The target is formate dehydrogenase subunit delta from Gammaproteobacteria.

Target sequence: MSEQQLSNLIKMLEQIIANNLHQGEAAEVAEVAATHVHNFWARSMKQLIINLANTHPEQLSTVALQAVVLLQAKSVGQPASFNP

Starting nanobody, numbered sequentially along the chain: QVQLQESGGGLVQPGGSLRLSCAASGLTVSDYVMGWFRQAPGKEREFVAMISWGRGYTDYADSVKGRFTISRDNGKNTVYLQMDSLKPEDTAVYYCAAFGYTKNSDDTYGLYESWGQGTQVTVSS

Folding the sequences together gives this model.
């Protein structure tokens, strides 16, 4: 994975945040951003930004980290078809 | 050390109600995204409800909207799930979980995730 691809994902997330500062305080902005990412980003992009927040959280703003935490919570599990 | 302890599960008839509690120690519930999740036999855990930092923005799975309510009592350091109009398909083990970011013991930062042990809810005829 190139440093440019990661840098582009960071810029996209921070731009979503910057465009939504009017929504309220940090938690409200983070929720709007997380909802956008959850709904509109490709699965691979969501996985990359979650992994980045785990390995290099210092590269994200505080609000961006909050958004990724919300994204992580929204992404827990899918129903599995399992027959014992 | 962090502990999340669920309680309030049990057997209830369809249309009935239960209130689940998640008492936390080792973390402050208002500093984390707190959530309720459930797992029916043979299925993955699925999202039910969450309450975020601050004023407590809430979100719900479509299947429970209008029937379940998440809330937080910061004075008791406890999160609740009020479950009304229960249906047989709500039968599952319900887990409380906390999500955030924090400094790990090895001085790295990372996403934080902690889970309770679960409480059984059974909605039966």
């Amino acid at each position: 994975m190139s440093e440019q691809q990661l840098s582009n994902l960071i810029k996209m997330l921070e731009q979503i945040i910057a465009n939504n500062l009017h929504q309220g305080e940090a938690a409200e902005v983070a929720e709007v951003a997380a909802t956008h990412v959850h709904n509109f980003w490709a699965r691979s992009m969501k996985q990359l930004i979650i992994n980045l927040a785990n390995t290099h959280p210092e590269q994200l703003s505080t609000v961006a980290l909050q958004a990724v935490v919300l994204l992580q919570a929204k992404s827990v599990g899918q129903p599995a078809s399992f027959n014992p | 050390q962090v502990q999340l302890q669920e309680s309030g599960g049990g057997l209830v008839q369809p249309g009935g109600s239960l209130r689940l509690s998640c008492a936390a120690s080792g973390l402050t519930v208002s500093d984390y995204v707190m959530g309720w999740f459930r797992q029916a036999p043979g299925k993955e855990r699925e999202f039910v409800a969450m309450i975020s930092w601050g004023r407590g923005y809430t979100d719900y799975a479509d299947s429970v909207k209008g029937r379940f309510t998440i809330s937080r009592d910061n004075g008791k350091n406890t999160v609740y799930l009020q479950m009304d109009s229960l249906k047989p398909e709500d039968t599952a083990v319900y887990y409380c979980a906390a999500f955030g970011y924090t400094k790990n013991s090895d001085d790295t930062y990372g996403l934080y995730e902690s889970w309770g042990q679960g409480t059984q809810v059974t909605v039966s005829s």

All structures and binding changes described here are computational predictions, not measurements.

In round 1, binder Y57 in CDR2 rests against target E31, while binder D59 lies near that same acid and forms a salt bridge with target K74. What do Y57→R and D59→I do together?

Result: The pair is predicted to impair binding. R57 makes a salt bridge with target E31, but I59 only grazes target E31 and K74. The new ion pair may not make up for the lost one.

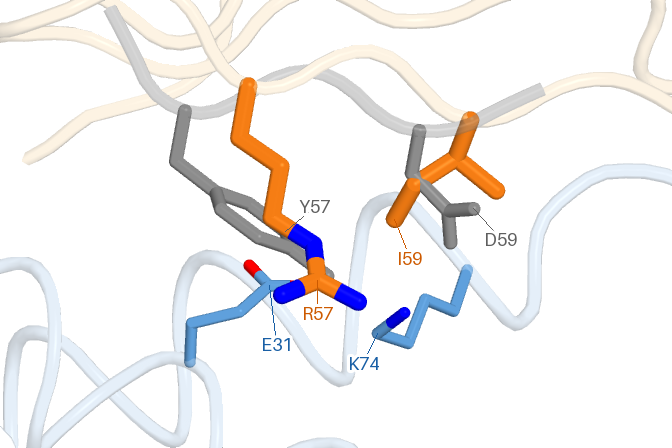
Y57→R and D59→I near target E31 and K74, with old side chains gray, new ones orange and target residues blue. Dashes in these pictures mark polar contacts in a single prediction; the text goes by what most predictions agree on, which may be fewer bonds.

Round 2 returns to the starting design, where binder V33 in CDR1 contacts target V69 and L70, and binder Y101 in CDR3 contacts target L65 and Q66. How do V33→L and Y101→F fare?

Result: They are predicted to impair binding. Both residues keep their partners, F101 adds target V69, and binder Y57 reaches target E28. These contacts do not explain the decline.

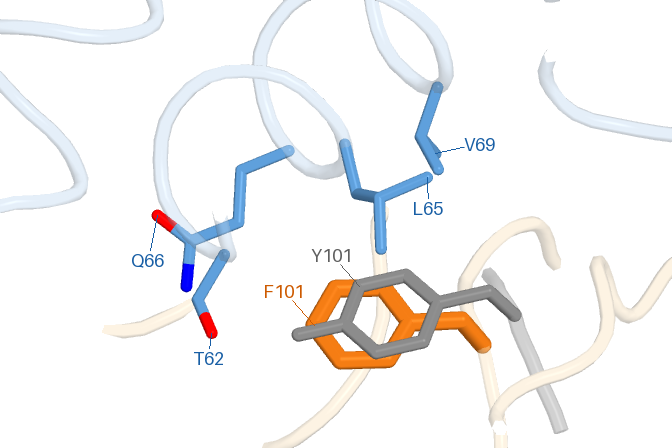
Y101→F beside target T62, L65, Q66 and V69.

Round 3 involves binder D59, the partner of target K74, and binder L111 in CDR3, which touches target A53, N54 and Q72 and makes a backbone hydrogen bond to N54. What follows from D59→P with L111→Y?

Result: The changes are predicted to impair binding severely, and no reliable bound arrangement emerges. Proline removes a charge and constrains the backbone, while tyrosine needs more room than leucine. Either could be responsible.

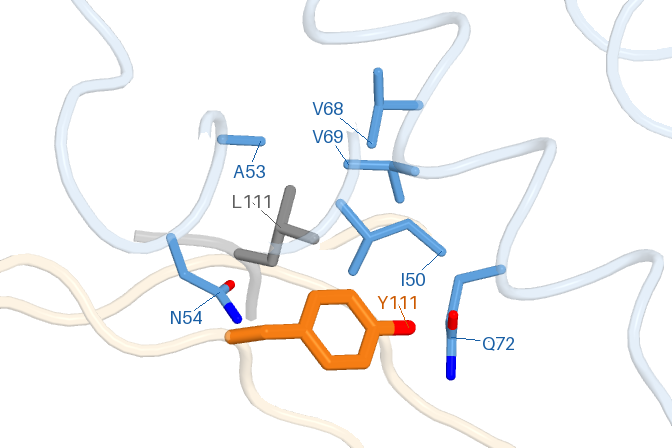
L111→Y with target I50, A53, N54, V68, V69 and Q72.

In round 4, binder E113 in CDR3 hydrogen-bonds to target Q72. What is the effect of E113→Q?

Result: This change is predicted to improve binding and enters the working design. Q113 only brushes target Q72, and binder Y109 loses contact with target P57, so the contacts offer no explanation. Perhaps a neutral side chain is cheaper to shield from water than an acid with no positive partner on the target.

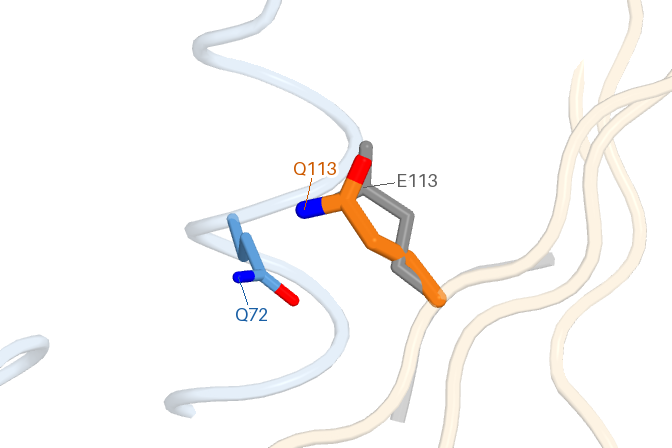
E113→Q next to target Q72.

Round 5 concerns binder D31 in CDR1, which has no lasting target contact, and binder G100 in CDR3, which skims target V69. How does the working design respond to D31→N and G100→R?

Result: Together they are predicted to impair binding greatly, leaving no dependable model of the complex. Exchanging glycine for arginine is the more drastic step chemically, but this round cannot separate the two.

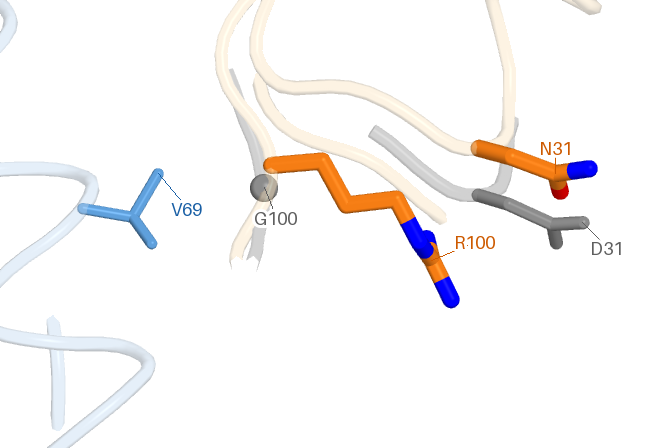
G100→R and D31→N, shown with target V69.

Round 6 takes binder D31, still without a steady partner. What does D31→N do alone?

Result: It is predicted to impair binding. N31 lightly touches target Q66, while binder W53 in CDR2 loses target V69 and L70. The cost may be indirect, through weaker hydrophobic packing nearby.

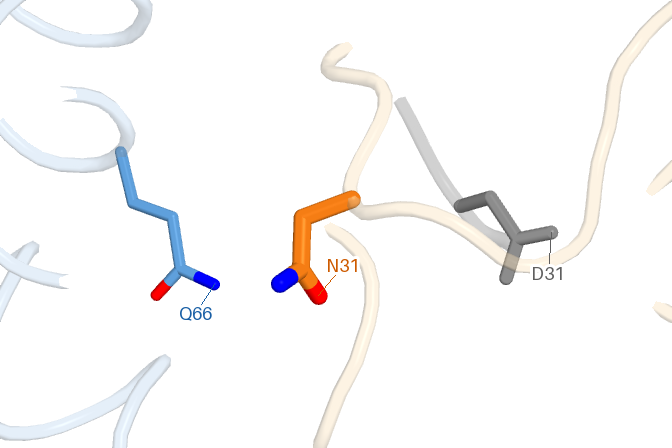
D31→N near target Q66, with the old binder laid onto the new pose.

In round 7, binder Y57 lies against target E31, and binder T108 in CDR3 makes no consistent target contact. What comes of Y57→I and T108→N?

Result: The combination is predicted to improve binding, and both changes join the working design. I57 contacts target A27, E28 and E31, N108 stays clear of the target, and binder Y109 regains target P57. A compact, branched side chain may fit this helix better than a ring, although neither change is tested alone.

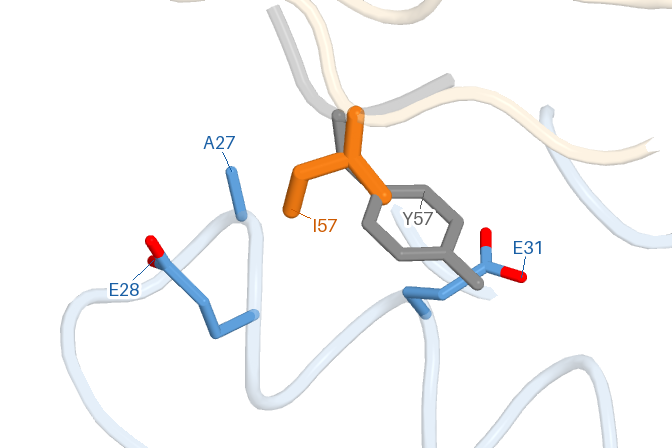
Y57→I against target A27, E28 and E31.

Round 8 revisits binder G100, at the edge of target V69. What happens with G100→R by itself?

Result: Arginine here is predicted to impair binding sharply. It makes no more than glancing contact with target V69, and its neighbours rearrange. Binder Y101 gains target P57 and binder L111 gains target V69, but binder W53, F99 and Y101 lose target L70, Q72 and Q66, respectively. Glycine's small size or backbone freedom probably lets CDR3 seat properly, which would also fit round 5.

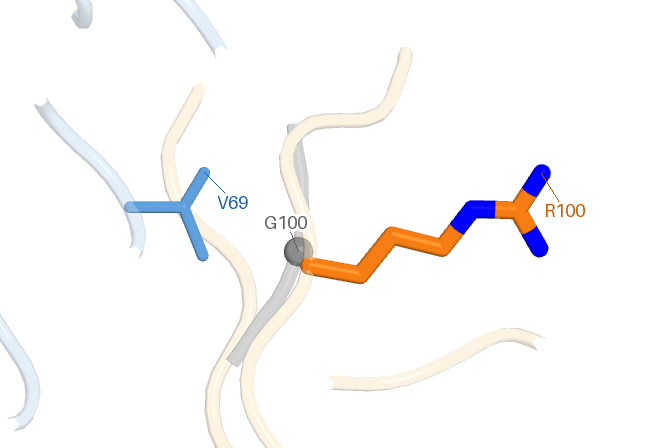
G100→R beside target V69.

In round 9, binder S52 in CDR2 just reaches target L70, and binder Y101 now covers target L65, Q66 and V69. Where do S52→R and Y101→F lead?

Result: These changes are predicted to impair binding heavily. F101 keeps the same partners, R52 settles against target A27 and L70, and binder D31 gains a hydrogen bond to target Q66. However, binder V33 loses target L70, and binder W53 loses target Q66 and V69. The long arginine may disturb its neighbours, though the missing tyrosine hydroxyl could also matter.

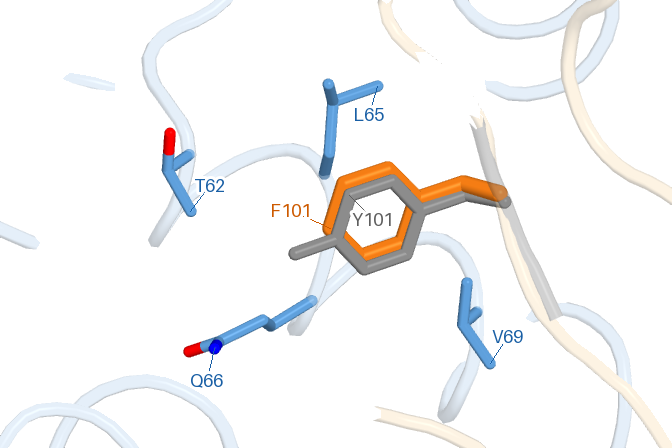
Y101→F among target T62, L65, Q66 and V69.

For round 10, binder D59 still pairs with target K74, and binder Q113 sits loosely by target Q72 and F82. What is the effect of D59→W and Q113→F?

Result: The two aromatics are predicted to impair binding by a wide margin. W59 merely grazes target E31, T35 and K74, and F113 grazes target Q72. Binder F99 also loses target Q72, and binder L111 loses target I50. The design seems to give up a salt bridge for rings that find little to pack against.

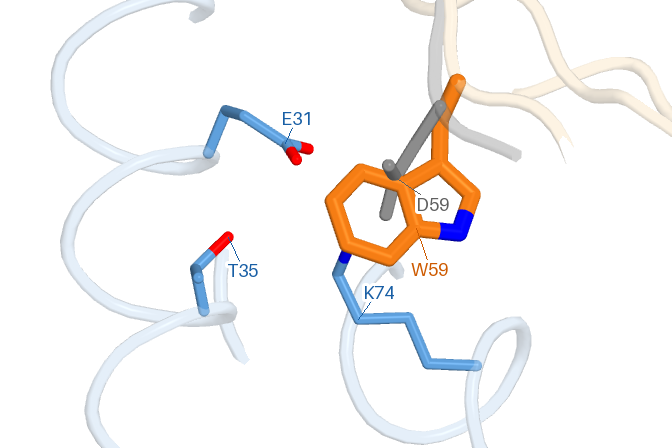
D59→W near target E31, T35 and K74.

In round 11, binder K103 in CDR3 lies along target P57 and L65 and hydrogen-bonds to the backbone of target L60, while binder Q113 lightly touches target Q72 and F82. What do K103→I and Q113→L bring?

Result: Binding is predicted to stay about the same, and neither change is kept. I103 preserves the packing without the hydrogen bond, and L113 only skims target Q72. The lysine's carbon chain may matter more than its charged tip, unless the two changes offset each other.

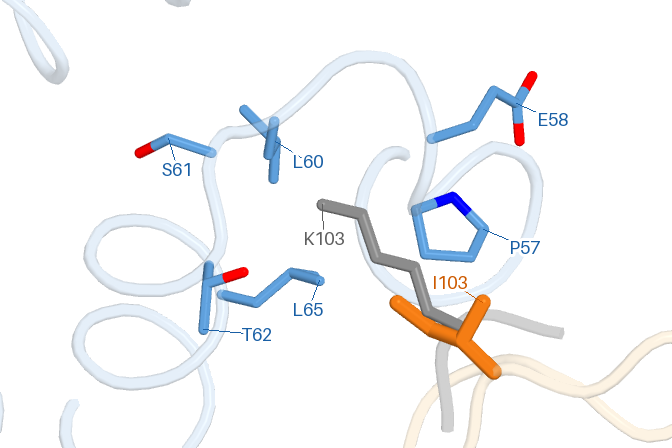
K103→I with target P57, E58, L60, S61, T62 and L65.

Round 12 returns to binder D31, which has no steady target contact in a working design that now includes I57 and N108. How does D31→N fare here?

Result: It is predicted to leave binding essentially unchanged and is not adopted. N31 also finds no steady partner, and binder W53 keeps its contacts. The penalty in round 6 may therefore depend on the surrounding sequence or on small differences in the modelled pose.

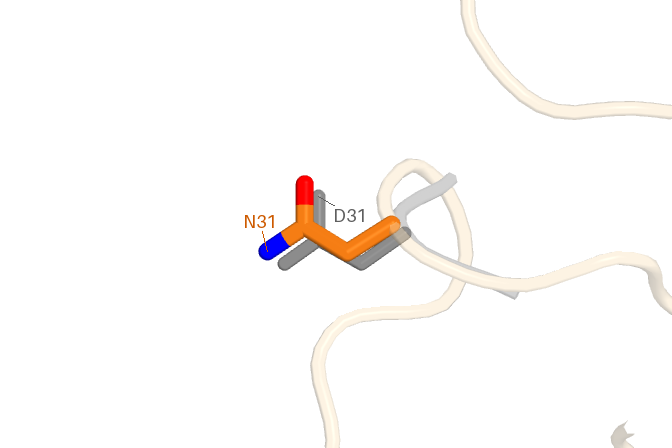
D31→N, with no target residue close enough to be drawn.

In round 13, binder L111 nestles among target I50, A53, N54 and Q72, with a backbone hydrogen bond to N54. What does L111→F do?

Result: This single change is predicted to impair binding severely. F111 picks up target V68 and V69 but loses target I50 and the hydrogen bond, while binder F99 loses target Q72. A rigid ring probably cannot sit where the branched leucine does, which is consistent with the tyrosine in round 3.

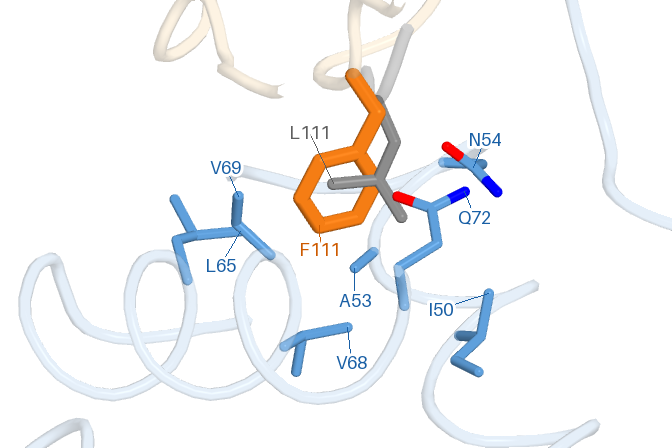
L111→F among target I50, A53, N54, L65, V68, V69 and Q72.

In round 14, binder I57 contacts target A27, E28 and E31, and binder G110 in CDR3 brushes target A53, N54 and P57. How do I57→V and G110→P compare with the working design?

Result: Predicted binding holds roughly level, so the working design stands. V57 keeps the same partners, suggesting that a shorter branched side chain suffices. P110 presses against target N54 and P57, but binder Y109 loses target P57 and binder L111 loses target I50, so gains and losses may cancel.

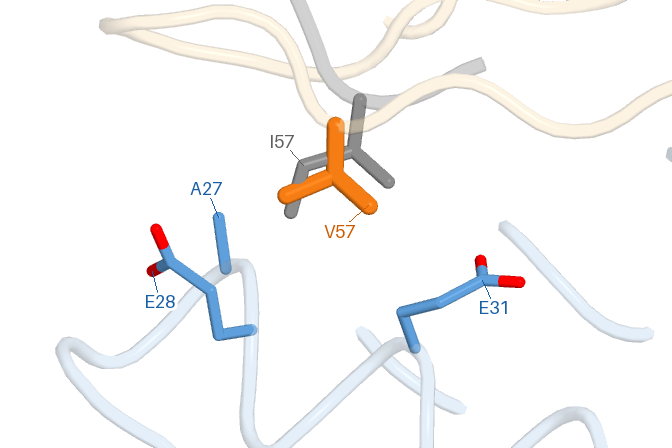
I57→V against target A27, E28 and E31.

Round 15 looks at binder V33, which rests on target V69 and L70. What follows from V33→Y?

Result: Tyrosine is predicted to impair binding. It touches both residues, but binder W53 loses them, and binder M50 in CDR2 shifts from target K74 to A73. A larger residue here may crowd its neighbours, and the leucine in round 2 also came with a decline.

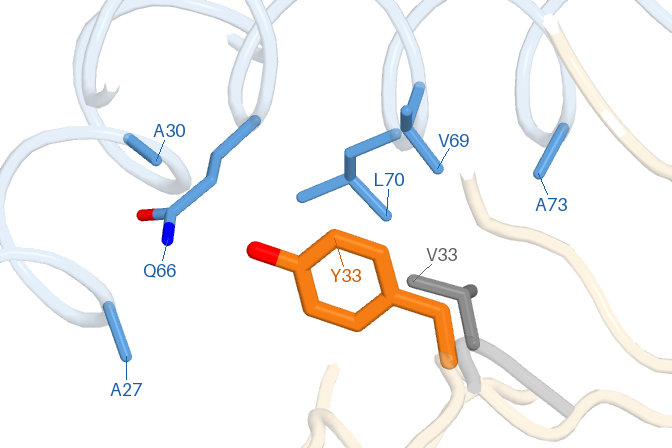
V33→Y with target A27, A30, Q66, V69, L70 and A73.

In round 16, binder Y101 spans target L65, Q66 and V69. What is the effect of Y101→W?

Result: The substitution is predicted to impair binding. W101 keeps target L65 and reaches target P57, but gives up target Q66 and V69. Tyrosine's size and hydroxyl may suit this helix together, since neither tryptophan nor the designs containing phenylalanine do as well.

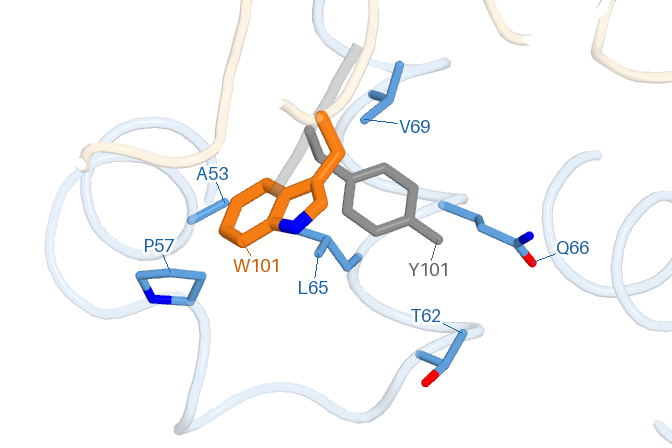
Y101→W with target A53, P57, T62, L65, Q66 and V69.

Round 17 involves CDR3, where binder T102 grazes target P57, and binder Y109 lies against that proline and hydrogen-bonds to target E58. What do T102→S and Y109→P do?

Result: They are predicted to improve binding, and both enter the working design. S102 still grazes target P57, and P109 packs against it without the bond to target E58. Binder Y101 gains a hydrogen bond to target Q66. Proline may steady the loop and help position that tyrosine, but the credit cannot be divided between the changes.

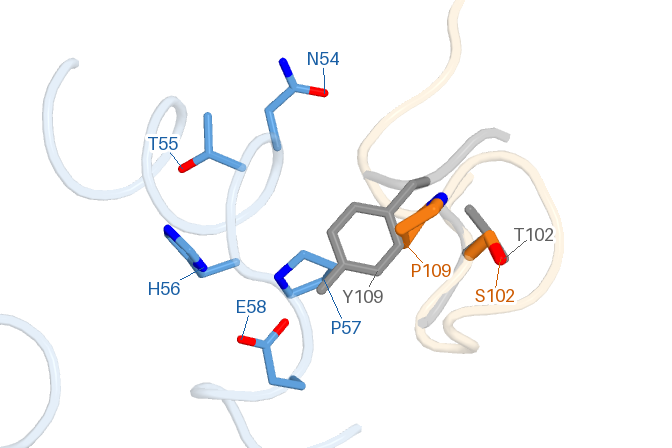
Y109→P and T102→S near target N54, T55, H56, P57 and E58.

This working design is the best overall. It carries Y57→I, T102→S, T108→N, Y109→P and E113→Q, has a confidently modelled interface, and is predicted to bind far better than the starting nanobody.

Final sequence: QVQLQESGGGLVQPGGSLRLSCAASGLTVSDYVMGWFRQAPGKEREFVAMISWGRGITDYADSVKGRFTISRDNGKNTVYLQMDSLKPEDTAVYYCAAFGYSKNSDDNPGLYQSWGQGTQVTVSS

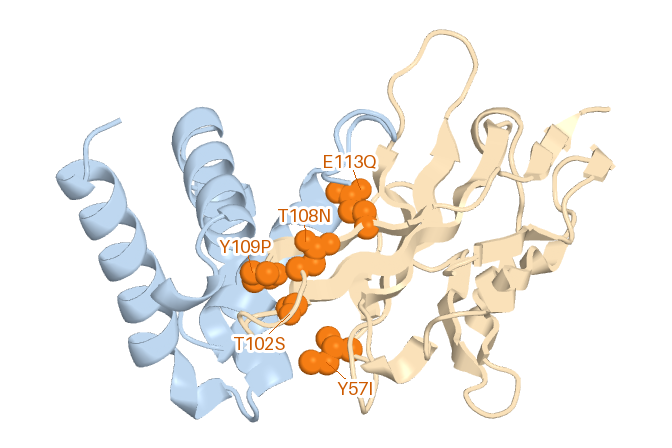
The whole final complex, with the target pale blue, the binder pale orange and side chains that differ from the start as orange spheres.

The predictions favor a closely fitted, largely hydrophobic cover over the target helix running from L65 to K74. On the binder, that means a small valine at 33, tyrosine at 101 with its hydrogen bond to target Q66, and undisturbed packing by M50, W53 and F99. Binder framework residues F37, R45 and W115 extend the interface to target V76, though they are never varied. Beside target I50, A53, N54 and Q72, leucine at binder 111 is favored, with glycine at binder 100 apparently helping the loop fit.

Around this core, the predictions favor neutral glutamine over glutamate at binder 113. Evidence from paired changes also supports isoleucine or valine at binder 57, proline at 109 alongside serine at 102, and keeping aspartate at 59 opposite target K74. Binder R55, also never varied, supplies another salt bridge, to target E28. The main thing to avoid is added bulk: aromatic rings at binder 33 or 111, tryptophan at 101, and arginine at 100 or possibly 52 all tend to cost existing contacts, even when they make new ones.